Nanobody variants against a STAS domain-containing protein

The target was a STAS domain-containing protein from Pseudomonadota.

Target sequence: MISCDGDRCTLQGPLTMDNVVAVLDEGSRLLPTGPRIVVDLAGVTEVDSAAVSLLLEWRRTAQRSGRKVEFANLSANLKSLAALYGVSDLLGG

Starting nanobody sequence, numbered sequentially: QLQLVESGGGLVQAGGSMRLSCAASRNTDGLLMGWHRQAPGKQRELVAKIWLEYTKYADSVKGRFTISRDNTKNTVYLQMNSLKVEDTAVYYCAATEILDGESYWGQGTQVTVSS

Predicted starting complex, target first:
């Protein structure tokens, strides 16, 4: 699901309530520990509200430690969910 | 620093039920909380994990075990039903930071299932 090169990581496949715990677990092992992480979402296929929750928690957790997590290439569906929940500015910019 | 203390283990007959508790020294909101177990002579294995309302279970315990949390008490629970002799193990509570992978572990609580 997660593949990283330096401070840039690519997510591929679904990101839904069915797999969000597994993705978080994988991320805890694979995401870089530096001050800035870019998470590229171009490969994310299916999303639901669990995807928004995961992205928000990554962002929130990074901020607590003075780090930054940025999200790139959000799908139209994910942008719509972010807008529905009033968090577009937190996830996309 | 996060401290985790397990309780609720002990001796139980096969087919019985038991609830484990894991008390955390501070709020665990946002952490990936879980239970692992280690049977004699075996490697430690995942039992269940919880984040927010979302859970994941090992196949060997699906339908029998339920993980839950009470954030007002900083406590995570493992309800174990229909216990089998092969569930005999030391059960460890774990908490994982979702970005840096730092994990915190309890000292474990023994669960012994007798036939």
């Amino acid at each position: 699901m997660i593949s990283c090169d330096g401070d840039r990581c690519t997510l591929q496949g679904p990101l839904t309530m069915d797999n969000v715990v597994a993705v978080l677990d994988e991320g805890s092992r694979l995401l870089p520990t530096g001050p800035r992480i870019v998470v590229d979402l171009a490969g994310v296929t299916e999303v639901d509200s669990a995807a928004v929750s995961l992205l928000l928690e990554w962002r929130r957790t990074a901020q607590r430690s003075g780090r930054k997590v940025e999200f790139a290439n959000l799908s139209a569906n994910l942008k719509s969910l972010a807008a529905l929940y009033g968090v577009s500015d937190l996830l996309g910019g | 620093q996060l401290q985790l203390v397990e309780s609720g283990g002990g001796l139980v007959q096969a087919g019985g039920s038991m609830r484990l508790s894991c008390a955390a020294s501070r709020n665990t909101d946002g952490l990936l909380m879980g239970w692992h177990r280690q049977a004699p002579g075996k490697q430690r294995e995942l039992v269940a994990k919880i984040w927010l309302e979302y859970t994941k279970y090992a196949d060997s315990v699906k339908g029998r075990f339920t993980i839950s949390r009470d954030n007002t008490k900083n406590t995570v629970y493992l309800q174990m039903n229909s216990l089998k002799v092969e569930d005999t193990a030391v059960y460890y509570c774990a908490a994982t930071e979702i970005l840096d992978g730092e994990s915190y572990w309890g000292q474990g609580t023994q669960v012994t299932v007798s036939s």

All structures and binding effects described here, however plausible, were computed rather than measured.

Trial 1 made the swap L32K in the binder's CDR1, and per the run it appeared to compromise predicted binding. L32 had rested against the target's D25. The lysine formed a salt bridge with D25, lay against target L24 and hydrogen-bonded to target S28, while the backbone hydrogen bond to S28 shifted from binder G101 to binder I98. The new polar contacts may not have repaid the cost of taking a charged group partly out of water. The starting design remained the parent sequence.

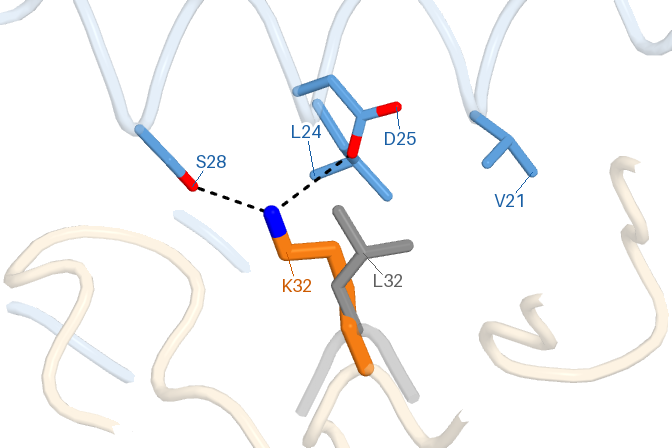
L32K beside target L24, D25 and S28, with the old side chain in gray, the new one in orange and the target's residues in blue. The close-ups each come from a single predicted structure, whose polar contacts are dashed; some don't hold up in repeat predictions, and the text doesn't count them.

With Y54R in CDR2, the binder of trial 2 ranked far below the parent sequence in predicted binding. Y54 had covered the target's M17, V20 and A50, a nonpolar patch well suited to an aromatic ring. The variant could not be placed reliably on the target, so its contacts were unknown, but a flexible, charged side chain was probably a poor match for that patch.

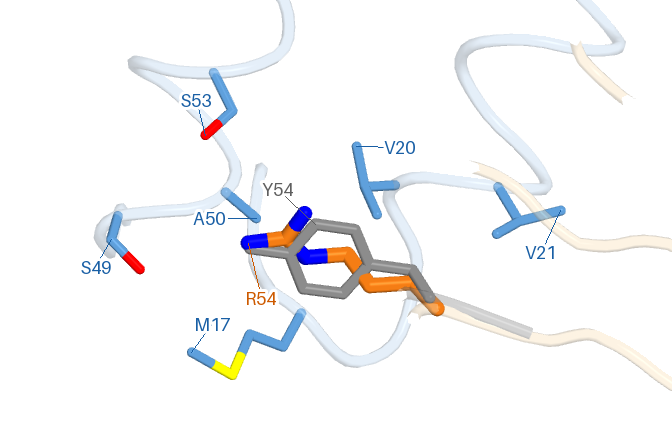
Y54R with target M17, V20, A50 and their neighbors.

In trial 3, the L52R+I98A+D100T combination enhanced predicted affinity for the target. In CDR3, I98 had touched target L24, E57, W58 and T61. The smaller alanine kept the contact with L24 and made a hydrogen bond from its backbone to that of target S28. Binder position 52, in CDR2, only grazed target S53 before and after, and position 100 stayed peripheral, brushing target S28 and T33 as aspartate and S28 and R67 as threonine. Less bulk at 98 may have let the loop settle against the target, although no swap was tested alone to establish this. All three were carried forward in the new parent sequence.

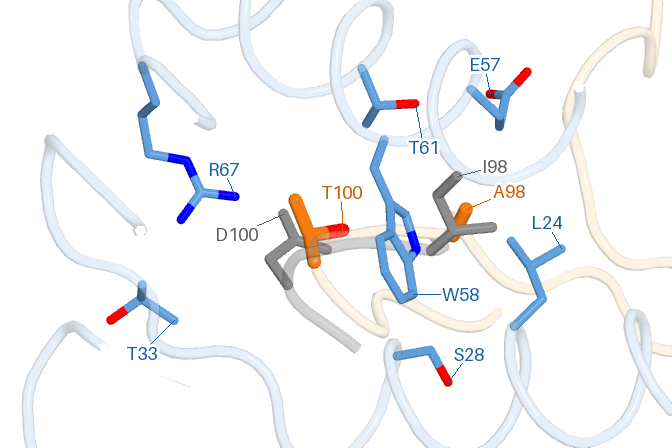
I98A and D100T with target L24, S28, T33, W58, T61 and R67.

Trial 4 introduced W51F+R52L+L99F, and as long as this set was included, the binder was expected to underperform the parent sequence badly. Binder W51 had spanned target V20, L24, S53, L54 and E57, while binder L99 had nestled among target L31, W58, T61, A62 and R67. No dependable arrangement of the complex emerged for the variant. R52L merely restored the starting residue at a marginal contact, so the smaller ring at 51 or the bulkier side chain at 99 seemed the likelier cause.

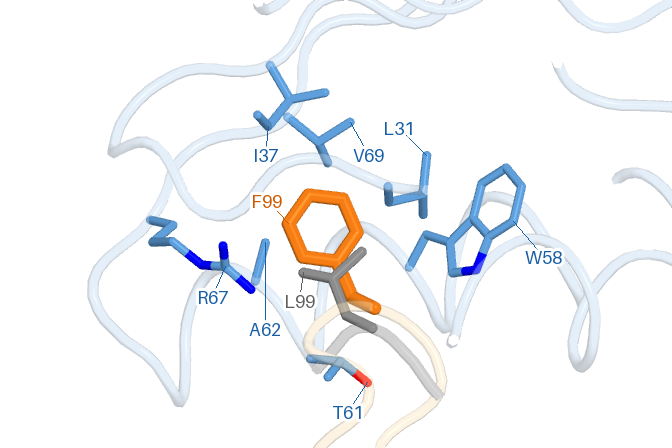
L99F among target L31, I37, W58, T61, A62, R67 and V69.

In trial 5, the T100V variant's predicted engagement with the target remained about steady. T100 had only skimmed target S28 and R67, whereas valine, similar in shape but with a methyl in place of the hydroxyl, leaned on target T33. That contact at the edge of the interface apparently counted for little, and the parent sequence kept its threonine.

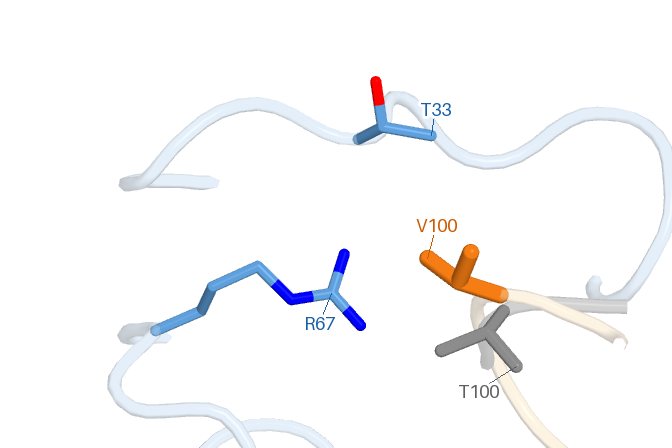
T100V near target T33 and R67.

Predicted affinity for the target after G101Y, the CDR3 swap of trial 6, was reduced. Glycine had made only a glancing contact with target S28. Tyrosine spread over target S28, R29 and T33 and hydrogen-bonded to the backbone of R29. Meanwhile binder A98 gained a contact with target T61 but lost its backbone hydrogen bond with S28. Accommodating the ring may have shifted the loop, trading a well-placed backbone interaction for less useful surface contacts. G101 was retained.

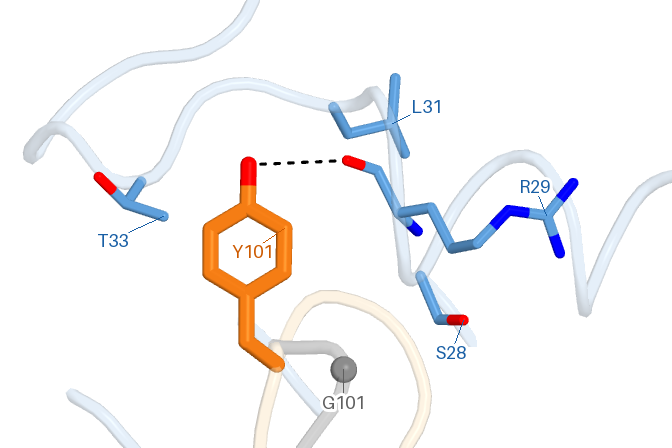
G101Y alongside target S28, R29, L31 and T33.

Trial 7 tested A98F, which per the run appeared to compromise predicted binding severely. Alanine had touched target L24 and bonded through its backbone to S28. Phenylalanine reached target L24, G27, S28, L54 and W58, and binder R52 picked up a hydrogen bond to target S53, but the backbone bond at 98 was gone. As in trial 6, a larger side chain made more contacts in a poorer design, suggesting that the seating of CDR3 mattered more than how much surface it touched.

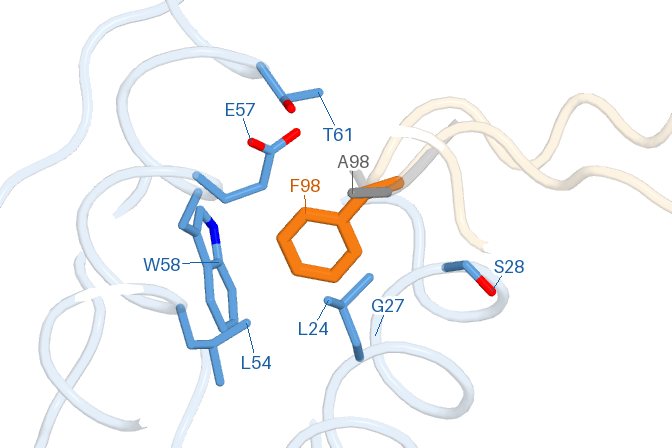
A98F with target L24, G27, S28, L54 and W58.

With L32H, the binder of trial 8 fell far below the parent sequence in predicted binding. Histidine preserved leucine's contact with target D25 and added one with L24, and the backbone of binder E97 gained a hydrogen bond to target S28. These contacts did not explain the loss. Taken with L32K, the result suggested that this site preferred a nonpolar, aliphatic side chain despite the acidic residue beside it.

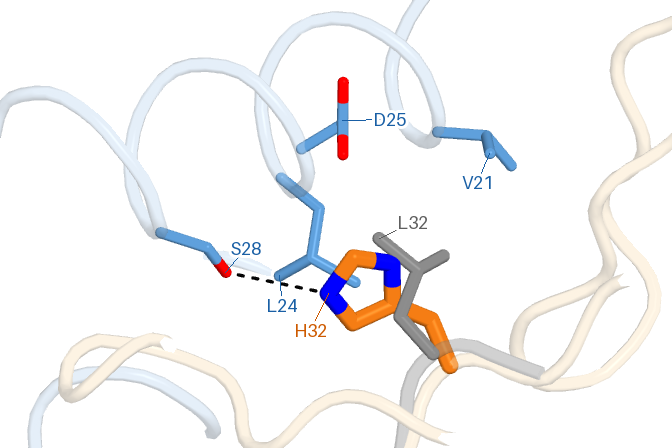
L32H next to target V21, L24, D25 and S28.

In trial 9, the G30R+L32Y+G101R combination greatly reduced predicted affinity for the target. In the parent sequence, G30 of CDR1 had lightly touched target E57, L32 had lain against D25, and G101 had just reached S28. The variant's position on the target was too uncertain to assign contacts. All three swaps added bulk, and positions 32 and 101 had already responded poorly to other replacements, so crowding was a plausible cause, though the blame could not be divided.

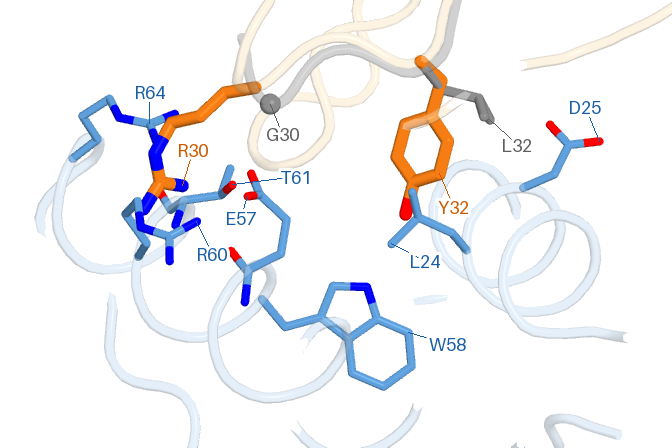
L32Y and G30R laid onto the parent sequence's pose, with target L24, D25, E57, R60 and R64.

Trial 10 made G30S+W51F+R52L, and with these swaps included the binder was expected to trail the parent sequence by a wide margin. G30 and R52 had made only faint contact with target E57 and S53, respectively, whereas W51 had bridged the helices carrying target L24 and L54. Again there was no trustworthy model of the complex. Sharing W51F+R52L with trial 4, this variant showed that a large loss could occur with L99 intact. Suspicion therefore fell on removing the broad tryptophan ring, although W51F was not isolated.

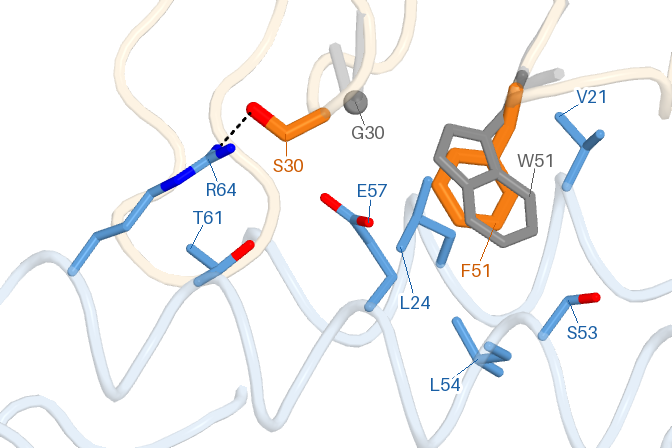
W51F and G30S with target V21, L24, S53, L54 and E57.

Trial 11 repeated Y54R, now on the parent sequence from trial 3, and the variant's predicted engagement with the target faded sharply. This time the contacts could be read. Arginine stayed against target M17 and V20 and hydrogen-bonded to the backbone of M17, but lacked tyrosine's contact with A50. Binder R52 also formed a salt bridge with target E57. The added polar interactions apparently could not replace a flat ring lying across the nonpolar patch.

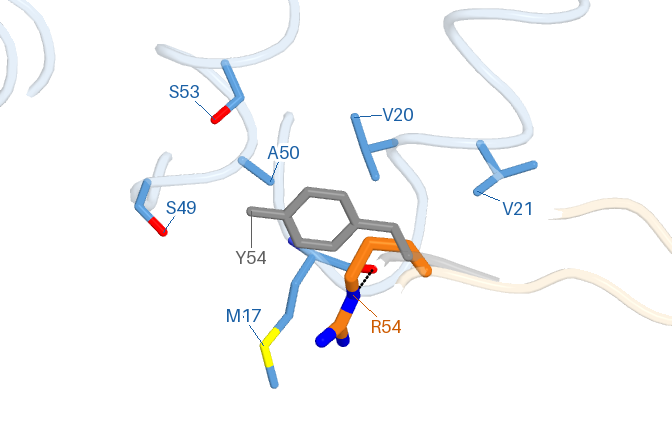
Y54R beside target M17, V20, V21, S49, A50 and S53.

Predicted affinity for the target after W51I+T96N+A98N, in trial 12, was much reduced. W51 had made its broad contact around target L24 and L54, T96 of CDR3 had scarcely reached target S28, and A98 had sat against L24 with its backbone bonded to S28. The new contacts could not be modelled with confidence. Isoleucine covers much less surface than tryptophan, and asparagine is larger and more polar than alanine, so either change could have hurt. A contribution from T96N could not be excluded.

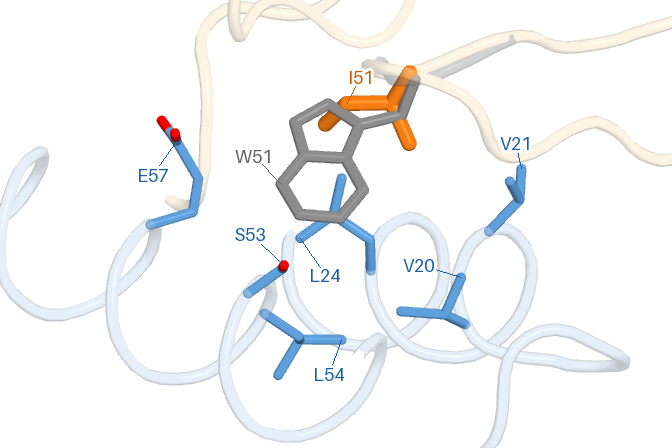
W51I laid onto the parent sequence's pose, with target V20, L24, S53, L54 and E57.

Trial 13 tested Y54I, and per the run it appeared to weaken predicted binding greatly. Isoleucine held on to target M17 and V20 but touched V21 in place of A50. Hydrophobic character alone thus seemed insufficient at binder position 54. Both isoleucine and arginine had lost the A50 contact, consistent with a need for the shape and reach of the tyrosine ring.

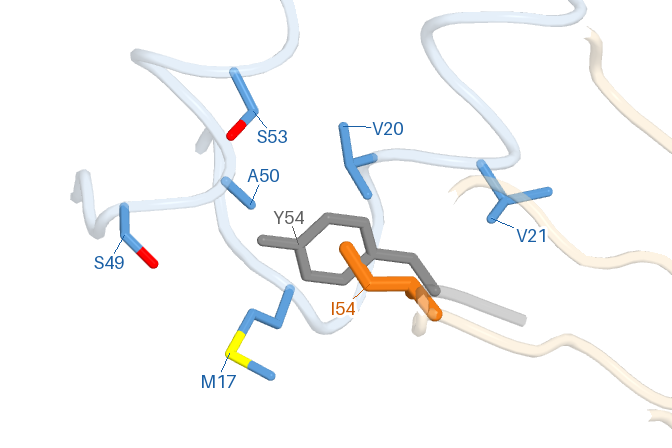
Y54I with target M17, V20, V21 and A50.

With K49D+Y54E+A98L, the binder of trial 14 ranked far beneath the parent sequence in predicted binding. K49, in CDR2, had formed a salt bridge with target D25, Y54 had covered target M17, V20 and A50, and A98 had fitted against L24 and S28. No clear binding mode was found for the variant. Each swap carried a plausible penalty: aspartate would face another negative charge, glutamate would put a charge on a nonpolar patch, and leucine would return bulk to position 98. Their separate effects remained unknown.

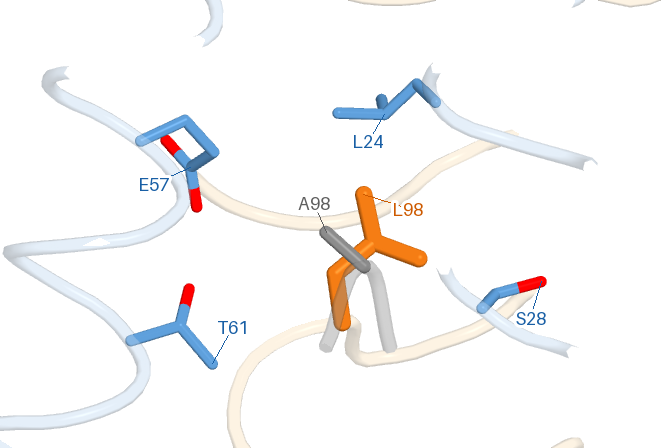
A98L laid onto the parent sequence's pose, with target L24, S28, E57 and T61.

In trial 15, the K56L swap in CDR2 enhanced predicted affinity for the target. Lysine had lain against target V21 and A22, and leucine touched the same residues, while binder R52 gained a hydrogen bond to target S53. Valine and alanine side chains offer nothing to a positive charge, so leucine probably covered them at a lower cost in shedding water. The partners at this position stayed the same, but the chemistry matched them more closely. K56L was carried forward into the parent sequence.

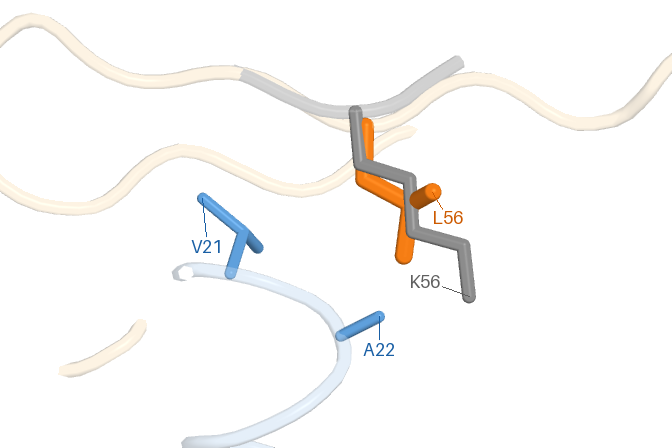
K56L against target V21 and A22.

Trial 16 made L56V, and as long as it was included, the binder was expected to underperform the new parent sequence. Valine kept the contact with target V21 but no longer reached A22. Since both side chains are nonpolar, the difference probably came from leucine's extra length, and L56 stayed.

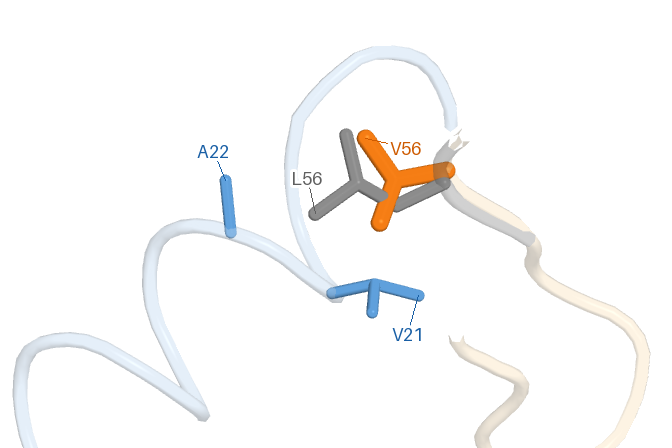
L56V against target V21 and A22.

In trial 17, the G30E+Y54V+G101A variant's predicted engagement with the target fell away steeply. The glycines had been in only slight contact with target E57 and S28, while Y54 had occupied its patch on target M17, V20 and A50. The variant had no reliably defined position on the target. Losing the tyrosine may have been enough, given the result for Y54I, but an acid near target E57 or a less flexible CDR3 could also have contributed.

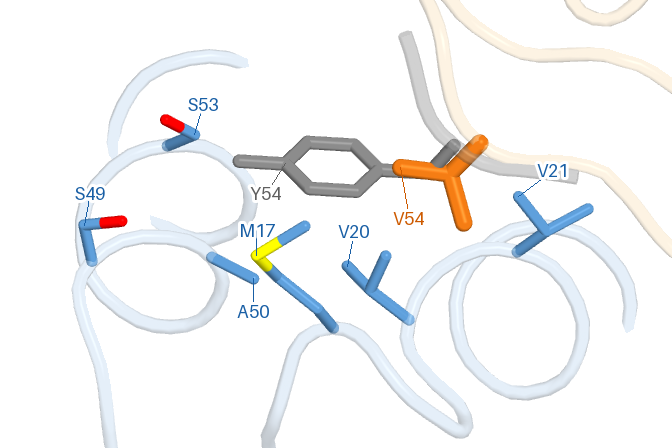
Y54V with target M17, V20, V21 and A50.

Predicted affinity for the target after S103T, in trial 18, was essentially unchanged. Neither serine nor threonine made lasting contact with the target from this CDR3 position. Elsewhere, binder L32 and A98 gained contacts with target L24, and binder R52 came close to the similarly charged target R60. These shifts were presumably minor or offset one another, and the swap was not kept.

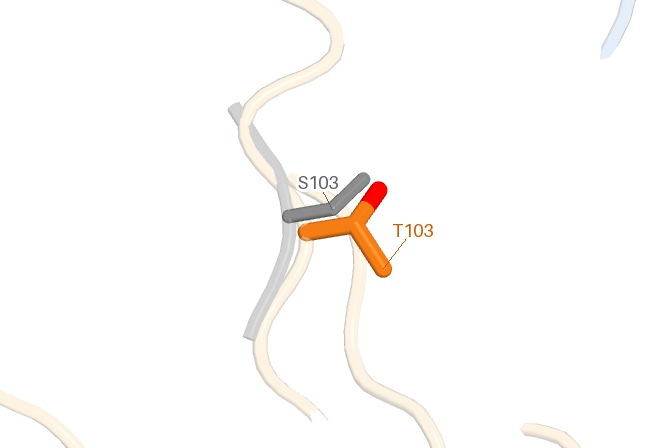
S103T, with no target residue close enough to be drawn.

The best design overall came from trial 15 and carried L52R+K56L+I98A+D100T. It ranked far above the starting design in predicted binding, and its interface was modelled with confidence.

Final sequence: QLQLVESGGGLVQAGGSMRLSCAASRNTDGLLMGWHRQAPGKQRELVAKIWREYTLYADSVKGRFTISRDNTKNTVYLQMNSLKVEDTAVYYCAATEALTGESYWGQGTQVTVSS

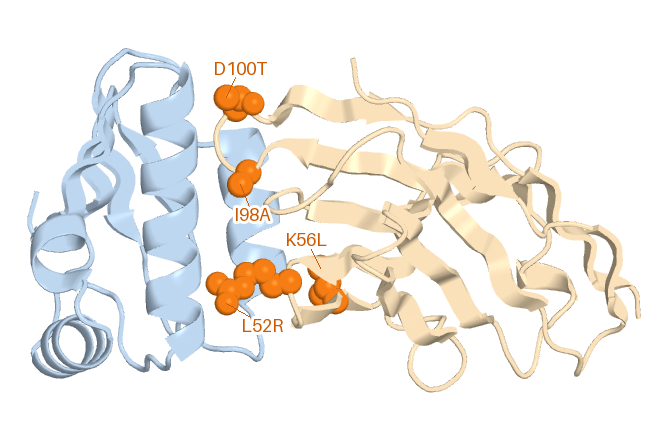
The whole final complex, with the target in pale blue, the binder in pale orange and the side chains that differ from the start as orange spheres.

The predictions favored a binder that covered the target's nonpolar surfaces with side chains of closely matched size. In CDR2, this meant tryptophan at 51 across target V20, L24, S53, L54 and E57, tyrosine at 54 on target M17, V20 and A50, and leucine at 56, long enough to reach both target V21 and A22. In CDR3, they favored a small residue at 98 with its backbone bonded to target S28, glycine at 101, and L99 seated among target L31, I37, W58, T61, A62, R67 and V69. Target D25 was met by a salt bridge from binder K49 and a nonpolar contact from binder L32, while binder R52 hydrogen-bonded to target S53. Support for binder positions 49, 51, 52 and 99 was less direct, since they were changed only in combinations, and positions 100 and 103 tolerated conservative swaps. The changes to avoid, by these predictions, were polar or charged side chains at 32, loss of the ring at 54, a charged or shorter residue at 56, and bulky rings at 98 or 101, even where such swaps added contacts.